Stepwise changes to a nanobody directed at a Rhizobiaceae acylphosphatase

The target was an acylphosphatase from Rhizobiaceae.

Target sequence: MTAKADQMTVGFTFSGRLEPQGFVAFAEHRAARLSLGLTIASCDRDRCRLTLSGPEALIDAFEMAVSLGPYDSIVLDVSRFQTDEDLPAKAAS

Starting nanobody, numbered sequentially along the chain: QLQLVESGGGLVQAGGSMRLSCAASRNINDFIKGWHRQAPGKQRELVAKIYKDGAKYADSVKGRFTISRDNTKNTVYLQMNSLKVEDTAVYYCAALYDSFEGPYWGQGTQVTVSS

The two are predicted to dock like this:
Amino acid sequence: MTAKADQMTVGFTFSGRLEPQGFVAFAEHRAARLSLGLTIASCDRDRCRLTLSGPEALIDAFEMAVSLGPYDSIVLDVSRFQTDEDLPAKAAS
Amino acid sequence: QLQLVESGGGLVQAGGSMRLSCAASRNINDFIKGWHRQAPGKQRELVAKIYKDGAKYADSVKGRFTISRDNTKNTVYLQMNSLKVEDTAVYYCAALYDSFEGPYWGQGTQVTVSS
Repeated sequence: MTAKADQMTVGFTFSGRLEPQGFVAFAEHRAARLSLGLTIASCDRDRCRLTLSGPEALIDAFEMAVSLGPYDSIVLDVSRFQTDEDLPAKAAS
Repeated sequence: QLQLVESGGGLVQAGGSMRLSCAASRNINDFIKGWHRQAPGKQRELVAKIYKDGAKYADSVKGRFTISRDNTKNTVYLQMNSLKVEDTAVYYCAALYDSFEGPYWGQGTQVTVSS
């Protein structure tokens, strides 16, 4: 199957009114169930920064789940960033 | 599989009220349920969510909108009061079960607030 063909690593910043412990627990459980590699860079009451590795479709599913859940957090903004070196000059050009 | 169908949208004058409904095709008592909206040219954003007896709201709608549920009808509601032109958007119902079932989304219902 082609799940490997779309493997990627994506960084996220989830912003809003977060309960950090519950937010991280939700993210970890969801990533585990989707078989995504998850790394939490930081998480406080205003922001959670994390990276995910895996198939693009499952990463999209993770984002949608986190935007609605977890219960004790309100996510008001979601931004993605490239984790393969957020270089000022990208590697190819 | 879970189907969600929104209804109740339409045209309303600023200051007015409107109630949206979202009928689920099966029991969603243990789901996290919510409403998102997407205005033209903007990203979809959370409006309100409910789990059991607890509700949370986006700052822009707090005090004006109320999310509620009727478990006997598998239905989630969004009561929108004191509507503003900025509330104009397509409103989507969503439901998510913690063990990786979902999220499921409805097709959306248009809400248009005229000044």

All structures and binding effects were predicted rather than measured, and may be mistaken.

Step 1 indicated that if G34M were made, binding would probably be compromised. G34, in the nanobody's CDR1, had only grazed target L68, and the methionine variant could not be placed reliably on the target. The position may have had little room for a long side chain. The starting design remained the current lead.

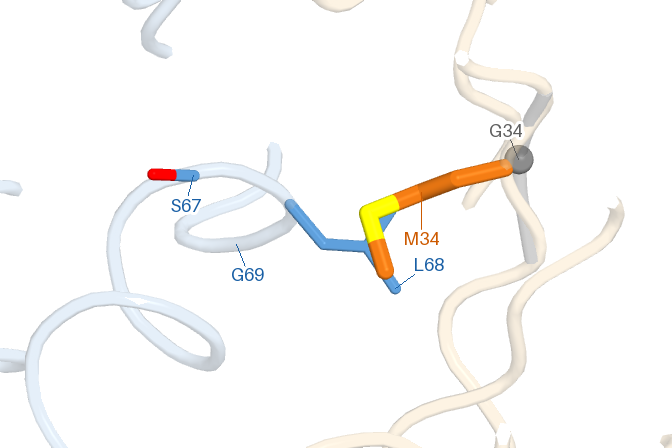
G34M overlaid on the earlier pose near target S67, L68 and G69, with the old residue in gray, the new one in orange and target residues in blue. Dashes in these pictures mark polar contacts in a single prediction; the text goes by what most predictions agree on, which may be fewer bonds.

In step 2, grafting G54R, L96T and F100Y onto the current lead greatly loosened its predicted grip, and no dependable complex emerged. In CDR3, L96 had rested against target F26, A65 and L68, and F100 against target R33, while G54 in CDR2 had just reached target Y71. A smaller, polar threonine probably suited the hydrophobic patch less well than leucine, although its effect could not be separated from the other two.

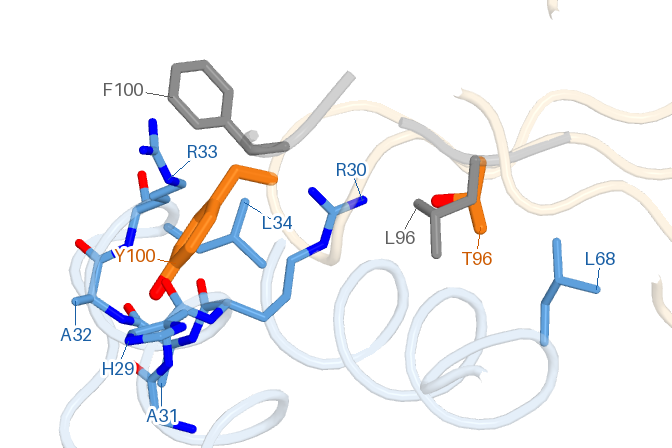
L96T and F100Y overlaid on the earlier pose near target R30, R33 and L68.

According to the prediction in step 3, K56W, D98V and G102Y made the nanobody much worse at holding the target. K56 had packed against target I74, D98 had lightly touched target F26 and R30, and the backbone of G102 had hydrogen-bonded to that arginine. The variant's binding mode was uncertain. Two new aromatic rings may have crowded the interface, or the loss of glycine may have restricted CDR3.

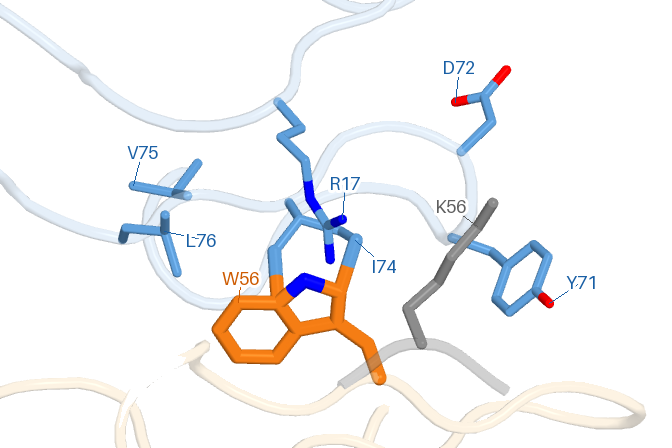
K56W with target R17, Y71, D72 and I74 to L76.

In step 4, G34Q, K49T and A94V, when placed in the current lead, shifted predicted binding very unfavorably and left no credible pose. G34 and A94 had made only glancing contact with target L68. K49, in CDR2, had hydrogen-bonded to the backbone of target L68, P70 and S73 and packed against target L68, Y71 and I74. Lysine can donate hydrogen bonds to several carbonyls from the end of a long side chain, and threonine probably lacked that reach. Added bulk at the other two positions may also have contributed.

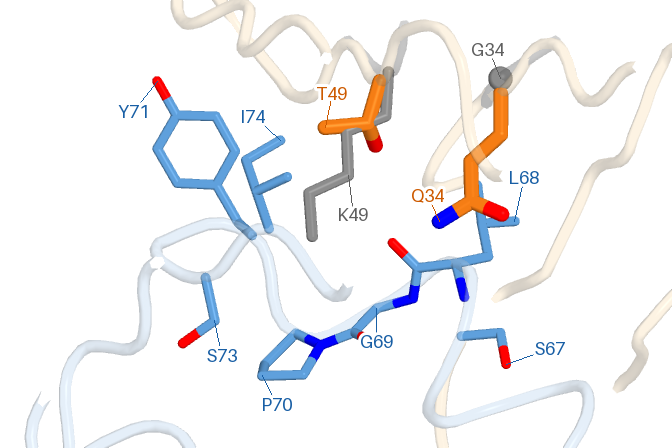
K49T and G34Q overlaid on the earlier pose near target L68, P70, Y71 and S73.

Step 5 checked K49G, G54D and S99I in silico, and the set looked like a severe downgrade, with no well-defined complex. Glycine removed the whole side chain with which K49 had held the target loop, a plausible cause of the loss. G54 had only brushed target Y71, and S99 target R30 and R33, but their replacements were not tested separately.

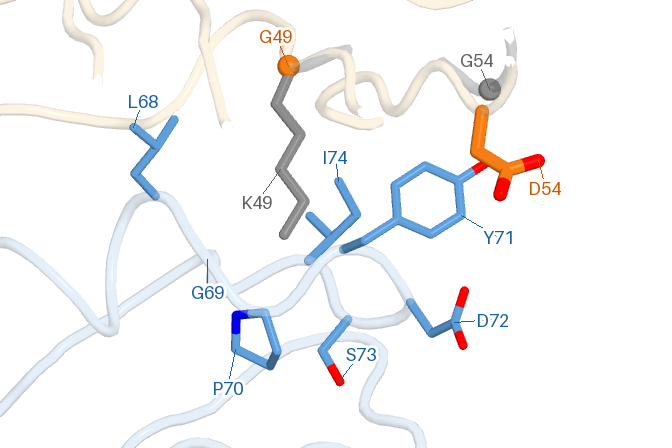
K49G and G54D overlaid on the earlier pose beside target L68 to I74.

Step 6 suggested that if D98E were made, binding would probably be about the same. Both acidic side chains made only marginal contact with target F26 and R30, so the extra methylene apparently reached nothing useful. Elsewhere, nanobody K62 came close to the similarly charged target R17. The change was not kept, and the starting design was still the current lead.

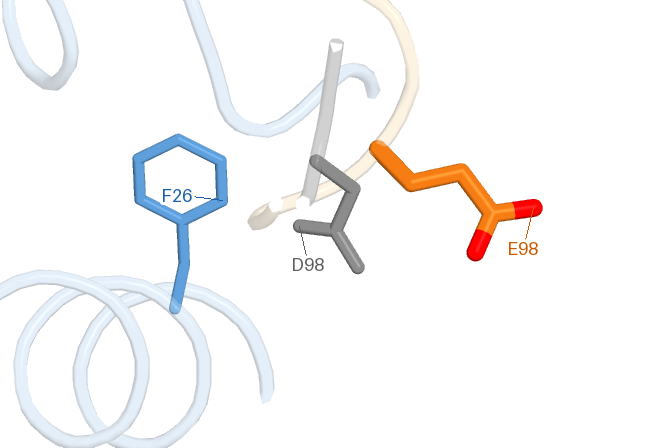
D98E with target F26.

In step 7, grafting N29E, G54Y, K56L and E101I onto the current lead improved its predicted grip. Y54 packed against target Y71, which glycine had scarcely reached, and L56 kept the contact with target I74 using a wholly nonpolar side chain. Whereas E101 had only skimmed target R30, I101 hydrogen-bonded to it through the backbone and packed against target L34. Nanobody position 29 made no lasting contact in either form. K49 also gained a hydrogen bond to the backbone of target G69, while K62 again approached target R17. Better hydrophobic matching in CDR2 and CDR3 was a likely explanation, though no single change could be credited. All four were carried forward.

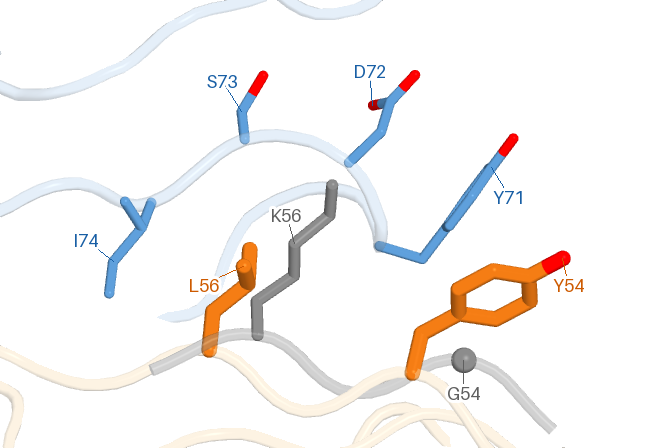
K56L and G54Y with target Y71, D72, S73 and I74.

According to the prediction in step 8, D30N, K52R and S99D made the nanobody better at holding the target. S99 had been at the fringe of target R33, whereas D99 formed a hydrogen bond to it through its own backbone. A negative charge may also have suited a helix bearing target R30 and R33. Nanobody positions 30 and 52 had no stable target contact before or after, and nanobody H36 lost its packing against target L68. The three changes entered the current lead together, their separate shares unknown.

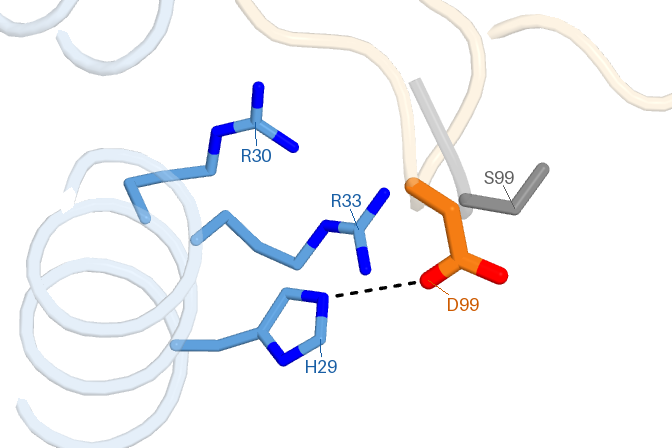
S99D with target H29, R30 and R33.

In step 9, F100T, when placed in the current lead, favorably shifted predicted binding. Both phenylalanine and threonine made a backbone hydrogen bond to target R30, so the contacts did not explain the gain. Because the change was made alone, it did indicate that the aromatic ring was dispensable in this version of CDR3. T100 was retained.

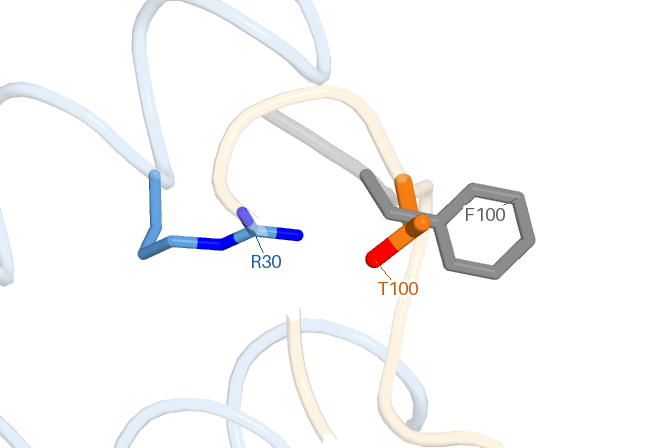
F100T with target R30.

Step 10 checked Y54G, Y97S, T100L and I101P in silico, and the combination looked like a large downgrade. Removing the Y54 ring abolished its packing against target Y71. L100 lacked the backbone hydrogen bond that T100 had made to target R30, and P101 kept its own bond to that arginine but lost the packing against target L34. Nanobody position 97 stayed in faint contact with target R30. The unchanged D98 lost hydrogen bonds to target H29 and R30, which suggested a wider disturbance of CDR3. Renewed packing of nanobody H36 against target L68 did not compensate.

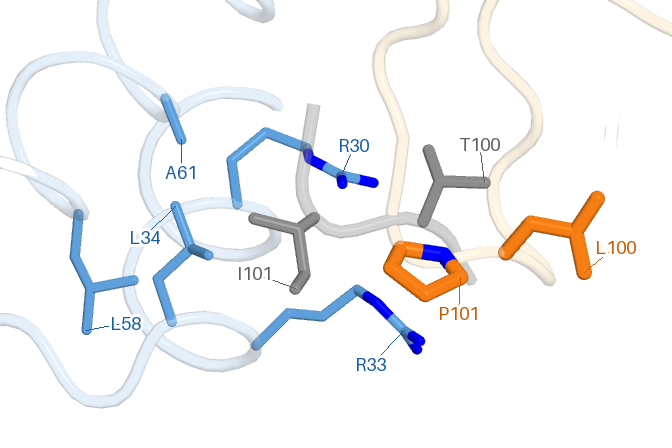
I101P and T100L with target R30, R33, L34, L58 and A61.

Step 11 indicated that if A55T, T100V and I101P were made, binding would probably be badly compromised. The contacts offered no explanation: V100 and P101 preserved the backbone hydrogen bonds to target R30, P101 still packed against target L34, and nanobody position 55 remained without a steady partner. Proline may have strained the loop, or the threonine hydroxyl missing from valine may have helped to shape it.

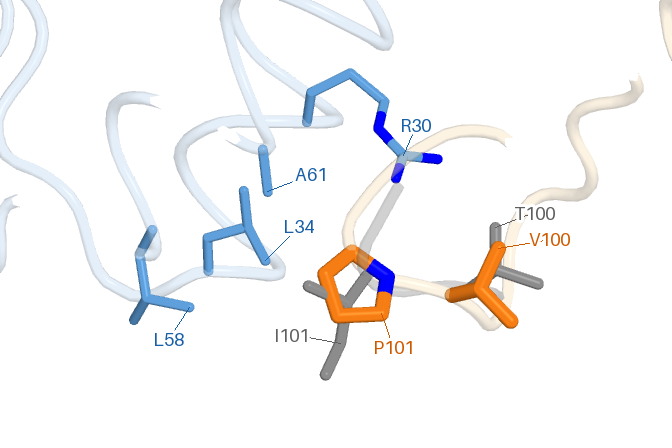
I101P and T100V with target R30, L34, L58 and A61.

In step 12, grafting Y97G, I101P and G102P onto the current lead sharply loosened its modelled grip. P101 kept the backbone hydrogen bond to target R30 but no longer packed against target L34, and G97 touched target R30 as lightly as tyrosine had. New packing appeared between P102 and target A61, K49 and target Y71, and L96 and target R30, without rescuing the design. Consecutive prolines may have forced an unsuitable loop shape. I101P had now featured in three large predicted losses, although never alone.

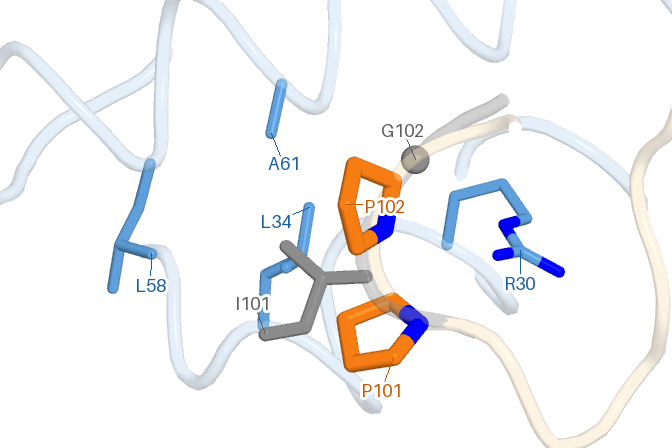
I101P and G102P with target R30, L34, L58 and A61.

According to the prediction in step 13, G34I, K49W and I101V made the nanobody far worse at holding the target, and its placement became unreliable. Tryptophan was unlikely to reproduce the hydrogen bonds from K49 to the backbone of target L68, G69, P70 and S73. The same set added bulk where G34 had grazed target L68 and shortened the side chain with which I101 had met target L34, so the loss may have had several sources.

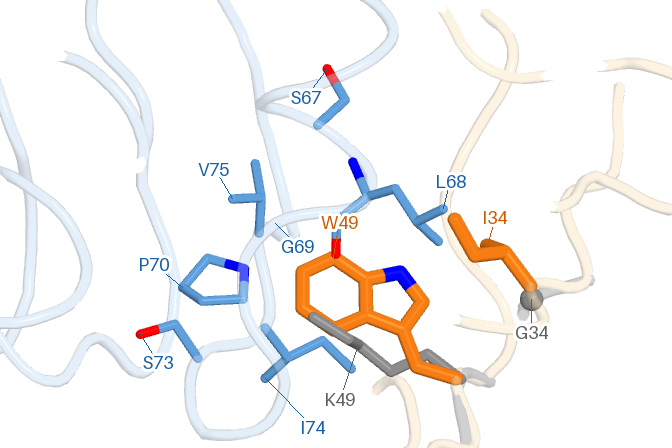
K49W and G34I overlaid on the earlier pose near target L68, G69, P70 and S73.

In step 14, K33W, L56V and D99W, when placed in the current lead, caused a strongly unfavorable shift in computed binding, with no trustworthy pose. K33 had made slight contact with target L68, L56 had lain against target D72, S73 and I74, and the D99 backbone had bonded to target R33. The tryptophans may have been too large, and one removed a negative charge near the target's arginines. Valine may also have been too short to cover the surface that leucine had.

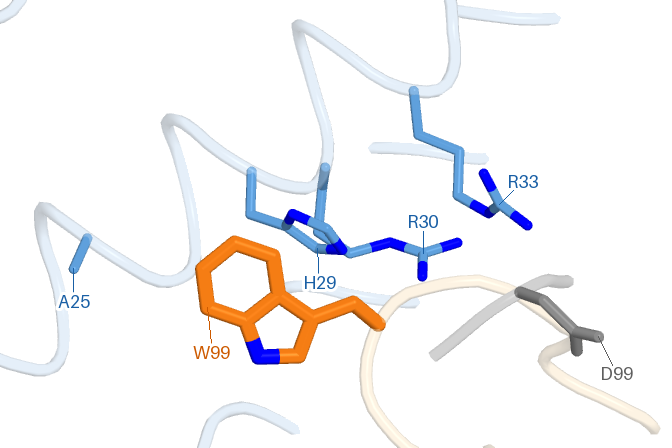
D99W overlaid on the earlier pose near target A25, H29, R30 and R33.

Step 15 checked A55P, D99G and I101L in silico, and the result looked like a downgrade. L101 kept both the backbone hydrogen bond to target R30 and the packing against target L34, and neither A55 nor P55 engaged the target steadily. G99, however, lost the hydrogen bond to target R33. Since that bond had come from the backbone, aspartate may have helped indirectly by positioning the loop, though the other changes could also have mattered.

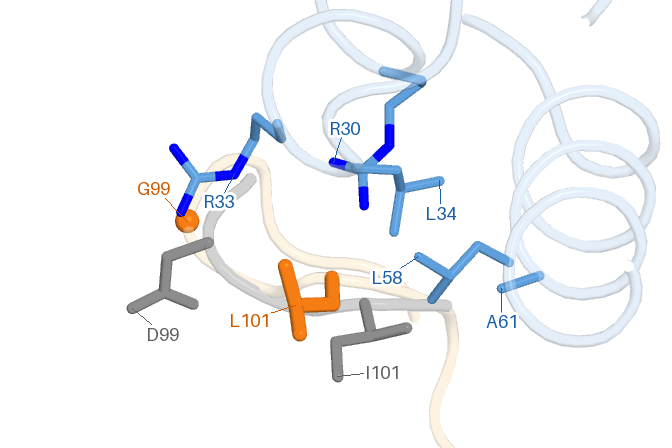
I101L and D99G with target R30, R33, L34, L58 and A61.

Step 16 suggested that if I32Y, K49W, D98S and I101N were made, binding would probably be severely compromised. No convincing complex was obtained. All four residues had been engaged: I32 with target L68 and P70, K49 with the backbone of the target loop, D98 with target H29, R30 and R33, and I101 with target R30 and L34. Bulky rings at the first two positions, a lost charge at the third and a polar group at the fourth could each have contributed.

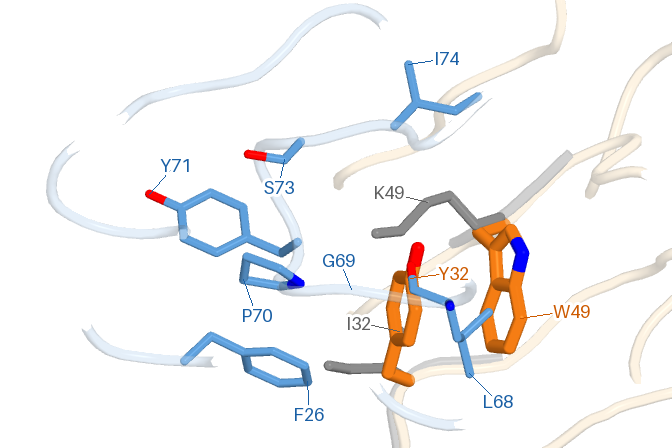
I32Y and K49W overlaid on the earlier pose near target F26, L68, P70 and S73.

The best design was the lead established in step 9, which carried N29E, D30N, K52R, G54Y, K56L, S99D, F100T and E101I. It was predicted to bind far better than the starting nanobody, with moderate confidence in the modelled interface.

Final sequence: QLQLVESGGGLVQAGGSMRLSCAASRNIENFIKGWHRQAPGKQRELVAKIYRDYALYADSVKGRFTISRDNTKNTVYLQMNSLKVEDTAVYYCAALYDDTIGPYWGQGTQVTVSS

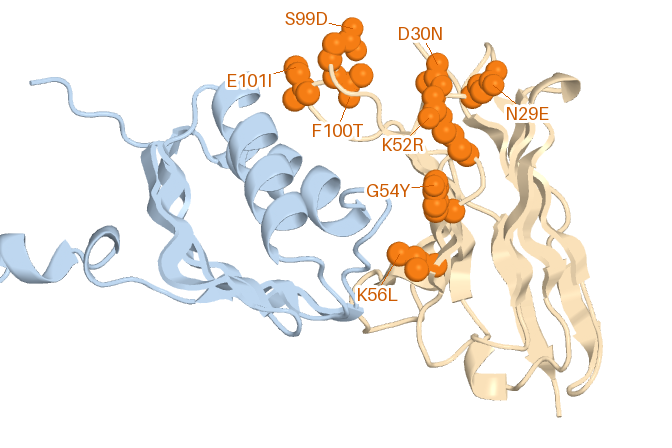
The whole final complex, with the target in pale blue, the nanobody in pale orange and side chains that differ from the start as orange spheres.

Overall, the predictions favored a binder that engaged three parts of this target. Along target L68 to I74, they favored lysine at nanobody position 49 to hydrogen-bond with the backbone, an aromatic ring at 54 against target Y71, and leucine at 56, which joined framework L46 against target I74. On the hydrophobic surface formed by target F26, M64, A65 and L68, the nanobody kept its nonpolar I32, L96, P103 and W105, the last two of which were never varied. Along the helix from target H29 to L34, the preferred CDR3 had aspartates at 98 and 99, threonine at 100 and an aliphatic side chain at 101, with its backbone bonding to target R30 and R33. Target R17 additionally formed a salt bridge with nanobody D59 and a hydrogen bond with the Y57 backbone, despite the like charge of nearby K62.

The predictions disfavored replacing nanobody K49, enlarging G34, making L96 polar, giving up D99 or putting proline at position 101. Of these, only enlargement of G34 was tested alone, so the others remained inferences from combined changes.